Single substitutions in a nanobody designed against holo-[acyl-carrier-protein] synthase

An isoleucine on a helix of the target, holo-[acyl-carrier-protein] synthase from Dehalococcoides mccartyi, lay at the heart of the site, enclosed by hydrophobic side chains of a 126-residue nanobody (VHH). All structures were computed, and every statement about binding is a prediction drawn from a modelled interface rather than a measurement.

Target sequence: MLYTGTDIIEIRRIKAAQARWGKRFLNRIFTPAELSLCKDRLPSLAARFAAKEAVIKALSLPKNQSYSEIETLNLPDGQPSVNLYGQALAKAITLGIKQISVSLSHCREYAIAMVVAQD

Starting nanobody: QVQLVESGGGLVQAGDSLRLSCAASGRTSSIEFMAWFRQAPGKEREFVAAISWSDGSTYYADSVRGRFTISKDNAKNTVNLRMNSLKSEDTAIYYCAAVQQIRIPGSSILLILYYWGQGTQVTVSS

Predicted complex (target, then binder):
């Protein structure tokens, strides 16, 4: 069985949320490792926000899912890699998921993530 | 390389309780979750319960919620499944699983690796 999720987000929505709520927004959504990786680059942050939404869709996670339990970092070659924690990992285990892949892309205005998981 | 040994299965009557135990040995420091799965004849293996090794949070399949309790003993590297109010549909081979996330060098794929025990039979007669 393949489980798929996709999300697209306007980068300006991330900029607006950061402007309104500052570090509280960033710390609630992103892990320290994601923030260290992305720093203040909005397209990188937006892509990782989209990745969290894509995983939530692929695994049918509840609407109150903690976003910090879905983490997207880089491999040494720069490719994105997803880590799961807590409830997100527990759901993957419930579904018998053995593999998860993520792909990210962005343009000037939008970021997109696609997730494929397989049992 | 994690070795898992289940115990505690057997034949019981509907309504009875039973306690399964699973002892983990080997390289246990990388385990993130322990879980119980079960497989009835002619059916696919299905999730029963899981426990996070780091913070002890528990997760249950809907079919067992309120009747089964998963718990762990970090000192003994064991996980237990207390099964109350057993029904005939709980009849299955119960498997303990240890779960870790790994990466293959050069690949962006996250692997969720399951180490399995041998299974222990639980039979609930009506």
């Amino acid at each position: 069985m393949l489980y798929t999720g996709t999300d697209i987000i306007e980068i300006r929505r991330i900029k607006a949320a950061q402007a309104r709520w500052g570090k509280r927004f960033l710390n609630r959504i992103f892990t320290p490792a994601e923030l260290s990786l992305c720093k203040d680059r909005l397209p990188s942050l937006a892509a990782r926000f989209a990745a969290k939404e894509a995983v939530i869709k692929a695994l049918s996670l509840p609407k109150n899912q903690s976003y910090s339990e879905i983490e997207t970092l880089n491999l040494p070659d720069g490719q994105p890699s997803v880590n799961l924690y807590g409830q997100a990992l527990a759901k993957a285990i419930t579904l018998g998921i053995k593999q998860i892949s993520v792909s990210l892309s962005h343009c000037r205005e939008y970021a997109i993530a696609m997730v494929v998981a397989q049992d | 390389q994690v070795q898992l040994v289940e115990s505690g299965g057997g034949l019981v009557q509907a309504g009875d309780s039973l306690r399964l135990s699973c002892a983990a040995s080997g390289r246990t420091s990388s385990i993130e979750f322990m879980a119980w799965f079960r497989q009835a004849p002619g059916k696919e293996r299905e999730f029963v319960a899981a426990i996070s090794w780091s913070d002890g949070s528990t997760y249950y399949a809907d079919s067992v919620r309120g009747r089964f309790t998963i718990s762990k003993d970090n000192a003994k590297n064991t996980v237990n499944l207390r099964m109350n109010s057993l029904k005939s549909e709980d009849t299955a081979i119960y498997y303990c699983a240890a779960v870790q996330q790994i990466r293959i060098p050069g690949s962006s794929i996250l692997l969720i690796l399951y180490y399995w025990g041998q299974g222990t039979q639980v039979t609930v007669s009506s």

Residues are numbered sequentially along each chain, not by an antibody scheme. The isoleucine, target I93, was contacted by nanobody F33 in CDR1, F37 and F47 in the framework, and V99 and Y114 in CDR3. Nanobody Y59 in CDR2 rested on the same helix, while CDR3 ran along the neighbouring strands and hydrogen-bonded to their backbone. Each mutant carried one substitution in the nanobody and was compared with the running best, initially the starting design.

(1) I104V, in CDR3, was predicted to bind more tightly and became the running best. I104 had made no persistent contact, and the smaller valine only grazed target L75. Nanobody R103 also came to pack against L75, so the benefit may have arisen indirectly, through the way the loop settled.

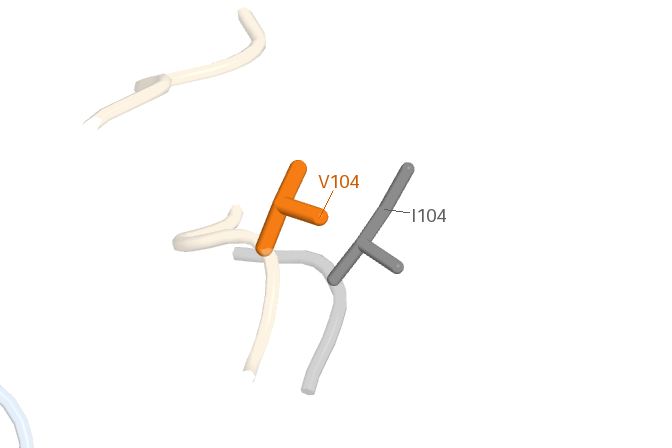
Close-up of I104V, with the old side chain in gray and the new one in orange; target residues, blue in these views, are too distant to appear here. These views use one predicted model apiece and draw its polar contacts as dashes; some don't hold up in repeat predictions, and the text doesn't count them.

(2) With V99L, in CDR3, the modelled interface deteriorated sharply. Leucine packed against target I93 as valine had, but nanobody Y114 lost its packing on target I97. The longer side chain probably crowded the cluster around I93.

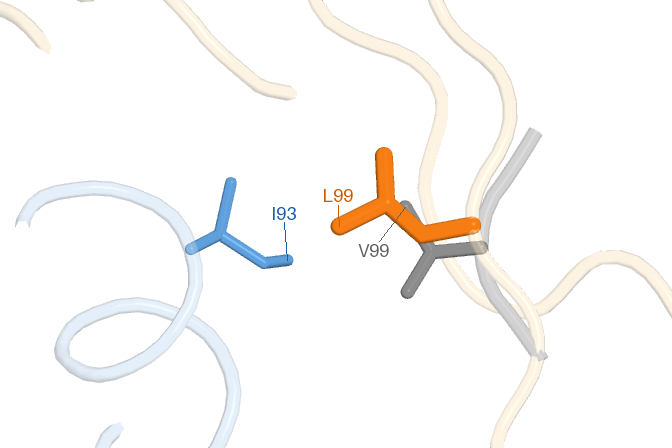
V99L beside target I93.

(3) Y59S, in CDR2, was predicted to bind far more weakly. The tyrosine had lain against target Q87 and A90, whereas serine offered only a hydrogen bond to Q87. Nanobody Q101, L110 and Y114 also lost packing on target L84, I100 and I97, respectively, suggesting that the ring helped to seat the whole binder.

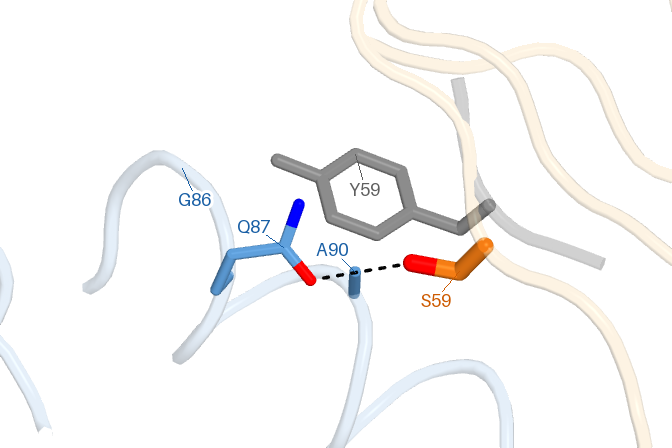
Y59S with target G86, Q87 and A90.

(4) Y59T was predicted to be very harmful. Threonine kept the packing on target A90 but not on Q87, and CDR3 lost packing on target L75, L84 and I97. A short, branched side chain apparently could not replace the broad face of the ring.

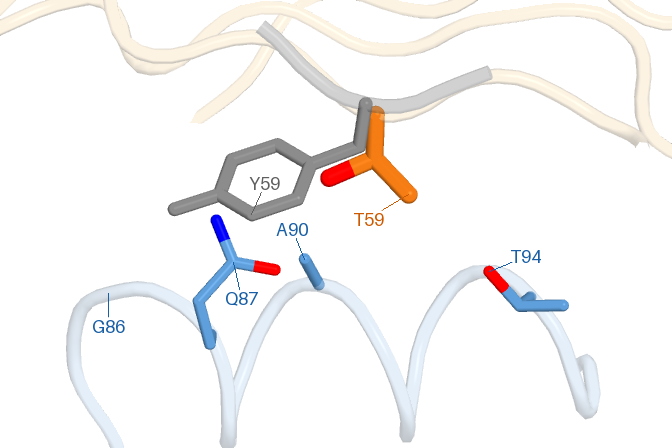
Y59T with target G86, Q87, A90 and T94.

(5) The modelled interface deteriorated greatly with I112Q, in CDR3. Glutamine retained the main-chain hydrogen bond to target K98 but gave up isoleucine's packing on I97 and K98, and nearby CDR3 contacts with target G96, I100 and V102 were lost. A polar amide seemed ill suited to this largely hydrophobic spot.

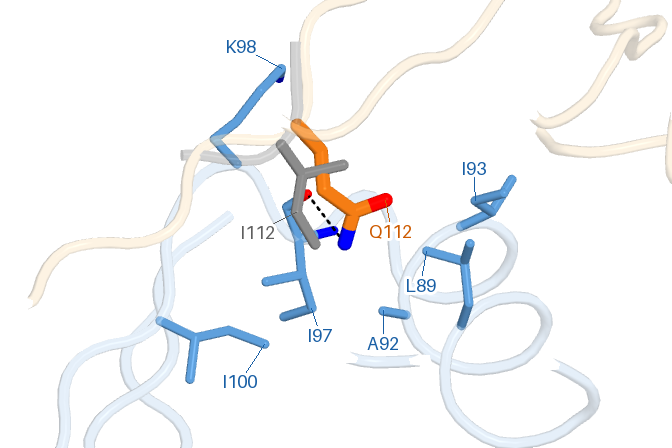
I112Q among target L89, A92, I93, I97, K98 and I100.

(6) I112D was predicted to weaken binding severely. Aspartate held none of isoleucine's contacts with target I97 and K98, and the nanobody shifted position, with its F37 leaving target I93. New contacts, including a salt bridge from nanobody R103 to target E71, did not compensate. The cost of burying a charge plausibly drove the shift.

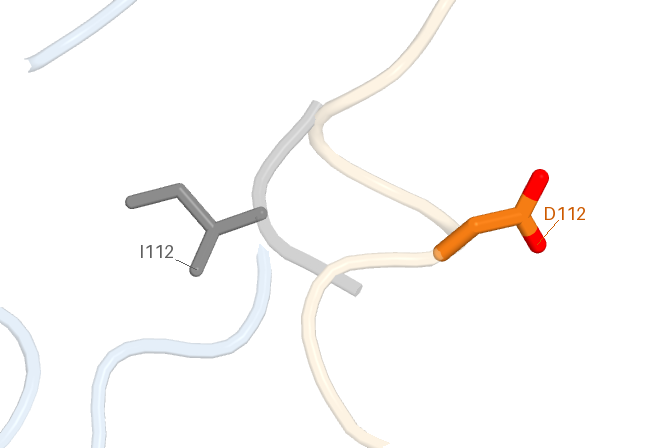
I112D, with the old binder laid onto the new pose and no target residue near enough to be drawn.

(7) The CDR3 mutant I109F was predicted to bind much more weakly. Isoleucine had only brushed target S81, Q99, I100 and S101, while phenylalanine packed on Q99 and S101. Nanobody E32 gained contact with target L89, but S108 lost its hydrogen bond to the backbone of target V102. The ring may have made its contacts at the expense of the loop's fit along the strand.

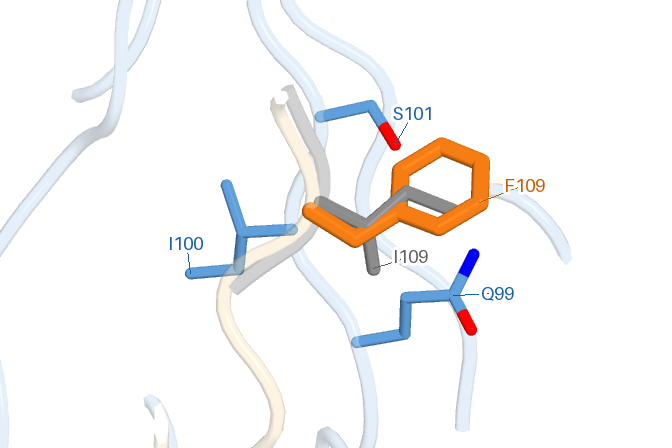
I109F beside target Q99, I100 and S101.

(8) G106L, in CDR3, was predicted to be harmless but no real help, and was not retained. Glycine had scarcely reached target D77; leucine packed against it and hydrogen-bonded to it through the main chain. Nanobody S108 also gained hydrogen bonds to target Q79, P80 and V102. The contacts did not explain why these additions brought no advantage.

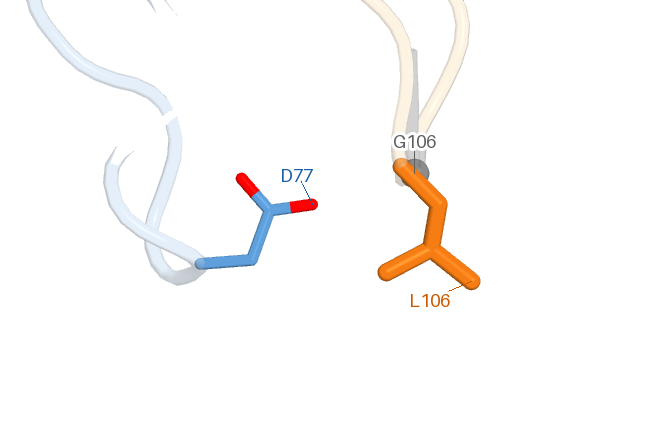
G106L next to target D77.

(9) Y114R, in CDR3, was predicted to be strongly harmful. Tyrosine had packed across target I93, G96, I97 and K98, where the helix leads into a strand. Arginine preserved the hydrogen bond to the I97 backbone but packed only on G96, suggesting that the ring's coverage mattered and the hydrogen bond alone was insufficient.

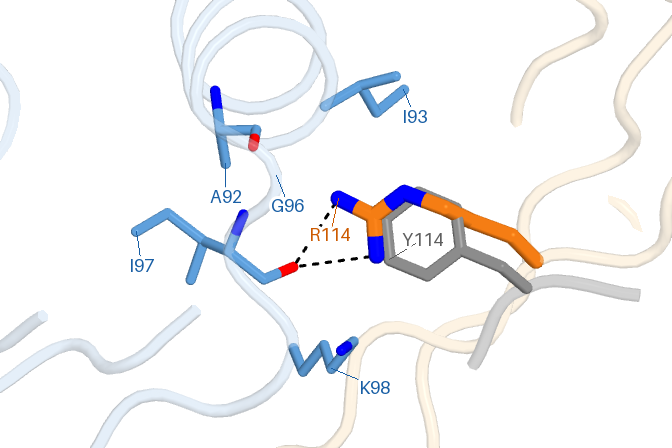
Y114R with target A92, I93, G96, I97 and K98.

(10) For Y59H, the modelled interface deteriorated markedly. Histidine packed on target Q87 and A90, like tyrosine, and added a hydrogen bond to Q87, yet CDR3 lost contacts with target L75, I100 and V102. The local contacts did not account for this result, though the smaller, more polar ring may have seated the nanobody differently.

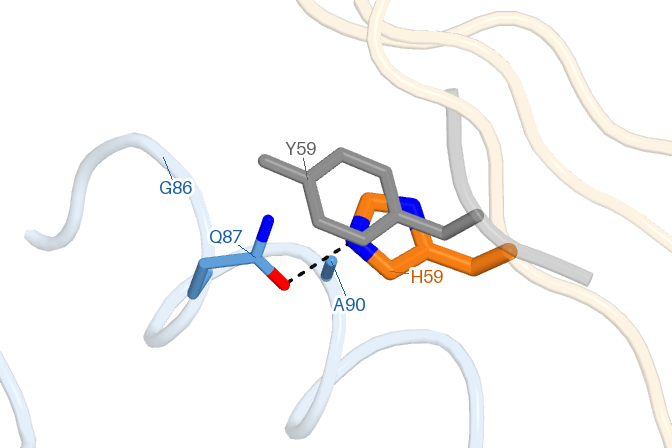
Y59H with target G86, Q87 and A90.

(11) S54G, in CDR2, left predicted binding essentially unchanged and was not carried forward. Neither serine nor glycine made lasting contact with the target, consistent with a position outside the interface.

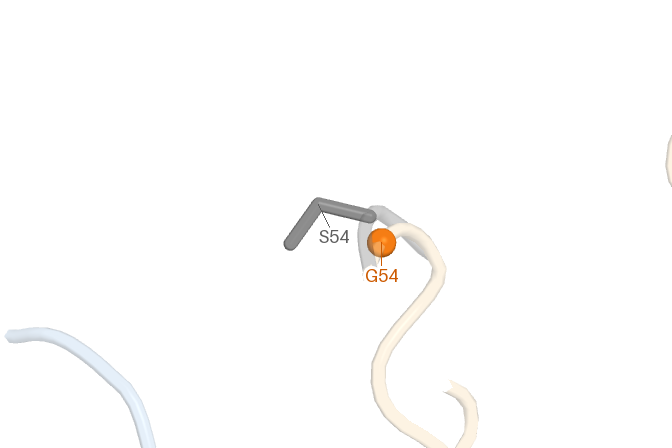
S54G, with no target residue close enough to be shown.

(12) Y59D was predicted to bind far more weakly. The model could not place this mutant reliably, so its contacts remained uncertain. A small, charged group was presumably a poor substitute for the ring that had covered target Q87 and A90.

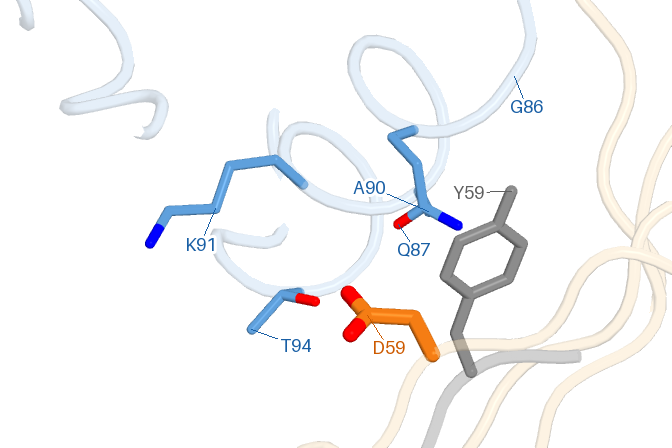
Y59D with target G86, Q87, A90, K91 and T94.

(13) S108K, in CDR3, was predicted to be harmful. Serine had hydrogen-bonded to the backbone of target V102, whereas lysine merely skimmed that residue and others nearby, including L75, Q79 and P80. Nanobody I109 gained packing on target Q99, but R103 lost its packing on target L75. A short hydroxyl side chain appeared better matched to the strand backbone than a long, flexible one.

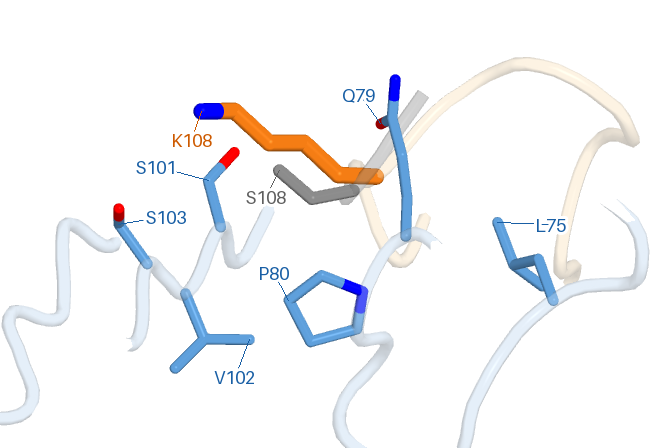
S108K among target L75, Q79, P80, S101, V102 and S103.

(14) L110Y, in CDR3, caused the modelled interface to deteriorate greatly. The main-chain hydrogen bond to target I100 survived, but tyrosine packed on target V82 and N83 instead of on I100. Nanobody Q101 lost its packing on target L84, and S108 its bond to target V102. The ring was probably too bulky for the space that leucine had filled between the strands.

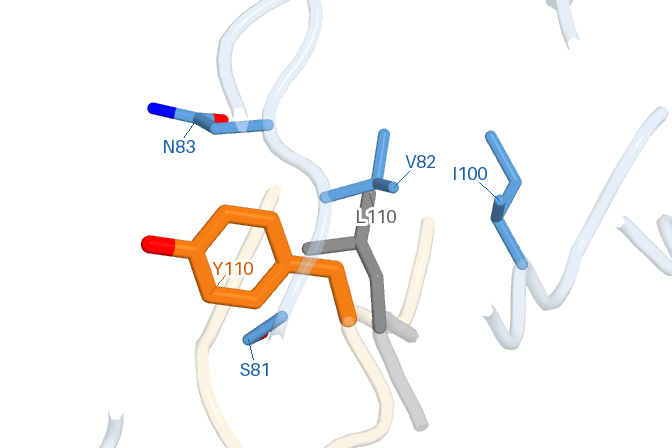
L110Y with target S81, V82, N83 and I100.

(15) I112V was predicted to bind more weakly. Valine kept both the main-chain hydrogen bond and the packing with target K98, but no longer reached I97. The penalty was milder than with glutamine or aspartate, suggesting that the position needed hydrophobic character and also the full length of isoleucine.

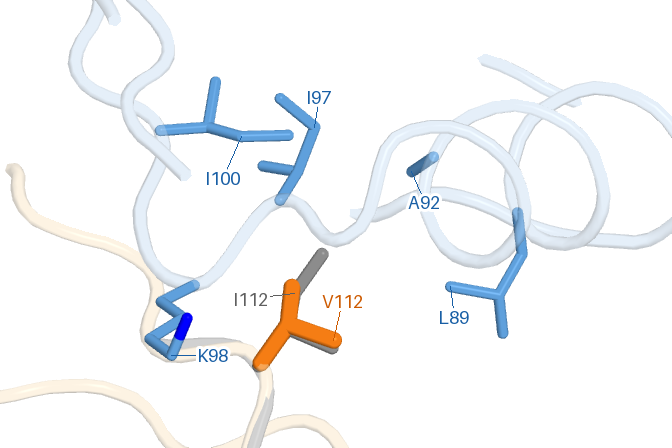
I112V among target L89, A92, I97, K98 and I100.

(16) Y59P was predicted to be highly harmful. Proline packed on target A90 but not Q87, and nanobody Y114 lost its packing on target I97. As with the other replacements here, a smaller residue seemed unable to support the pose as tyrosine had.

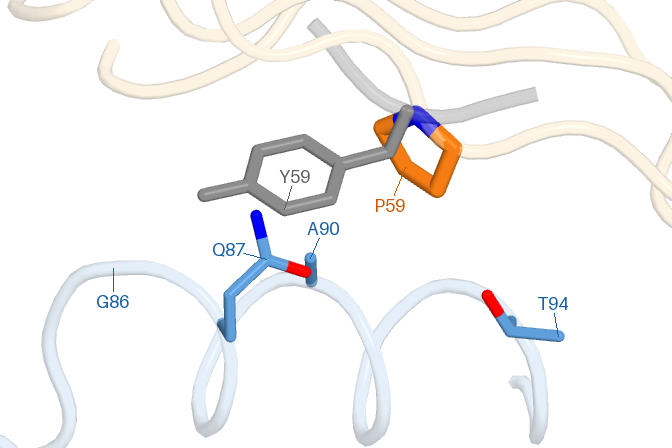
Y59P with target G86, Q87, A90 and T94.

(17) With R103N, in CDR3, the modelled interface improved, and this mutant became the running best. Arginine had packed on target L75 and S81 and hydrogen-bonded to N83. Asparagine gave up L75, kept the other contacts, and added hydrogen bonds to S81 and the V82 backbone. Further along, nanobody G106 hydrogen-bonded to target D77, and S108 packed on target P80 and paired its main chain with V102. The compact amide appeared to match the polar strand surface and let the loop lie closer.

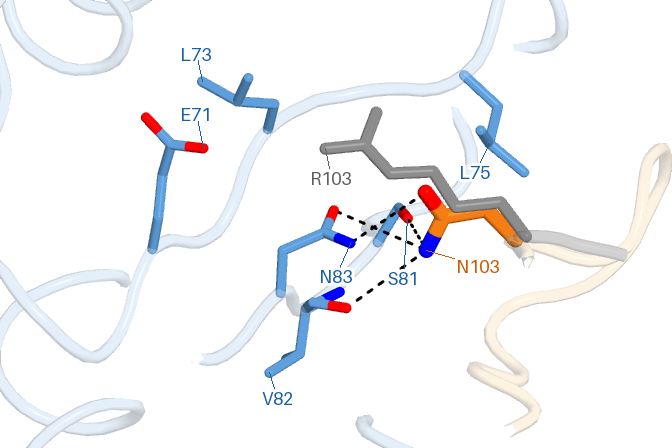
R103N with target E71, L73, L75, S81, V82 and N83.

(18) L110F was predicted to bind much more weakly than the new running best. Like tyrosine, phenylalanine kept the main-chain bond to target I100 but moved its packing from I100 to V82 and N83. Hydrogen bonds from nanobody N103, G106 and S108 to target V82, D77 and V102, respectively, were lost. Since phenylalanine lacks the hydroxyl, ring bulk was the likelier problem in both mutants.

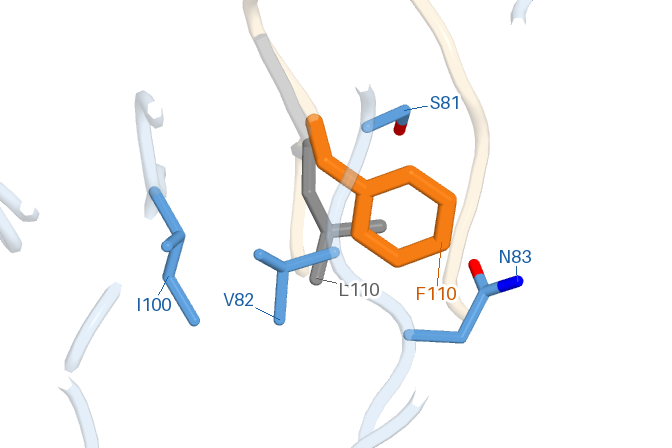
L110F with target S81, V82, N83 and I100.

The best design overall was R103N/I104V. It was predicted to bind far more tightly than the starting nanobody, and its interface was modelled with confidence.

Final nanobody: QVQLVESGGGLVQAGDSLRLSCAASGRTSSIEFMAWFRQAPGKEREFVAAISWSDGSTYYADSVRGRFTISKDNAKNTVNLRMNSLKSEDTAIYYCAAVQQINVPGSSILLILYYWGQGTQVTVSS

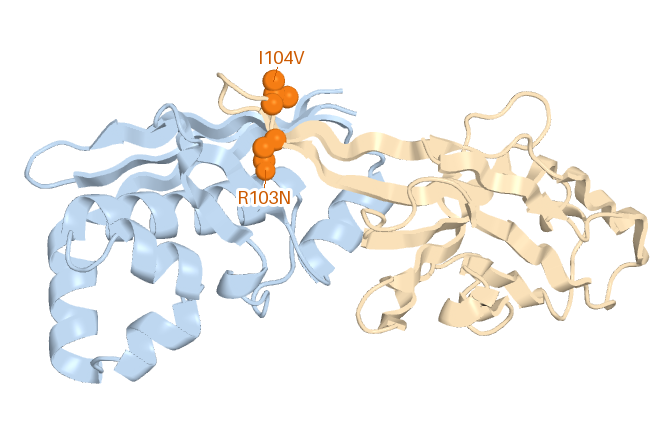
The final complex, with the target in pale blue, the nanobody in pale orange and the side chains of R103N/I104V as orange spheres.

On the target's helix, the predictions favored a close-fitting hydrophobic and aromatic surface. Nanobody F33, F37 and F47 packed around target I93, although they were never varied. Valine suited nanobody position 99 better than leucine, tyrosine at 59 outperformed every replacement tried over target Q87 and A90, and tyrosine at 114 covered the end of the helix better than arginine.

Along the target's strands, the predictions favored main-chain pairing with K98, I100 and V102, supported by aliphatic side chains: leucine at nanobody position 110 and isoleucine at 109 and 112. Short polar residues suited the rest of this surface, with asparagine at 103 facing target S81 to N83 and serine at 108 facing target V102. Valine was preferred at 104, while 54 and 106 tolerated the substitutions tried. The predictions argued against aromatic rings at 109 or 110, polar or shorter residues at 112, long basic side chains at 103 or 108, and giving up a tyrosine's packing at 59 or 114, even when a hydrogen bond was gained or kept.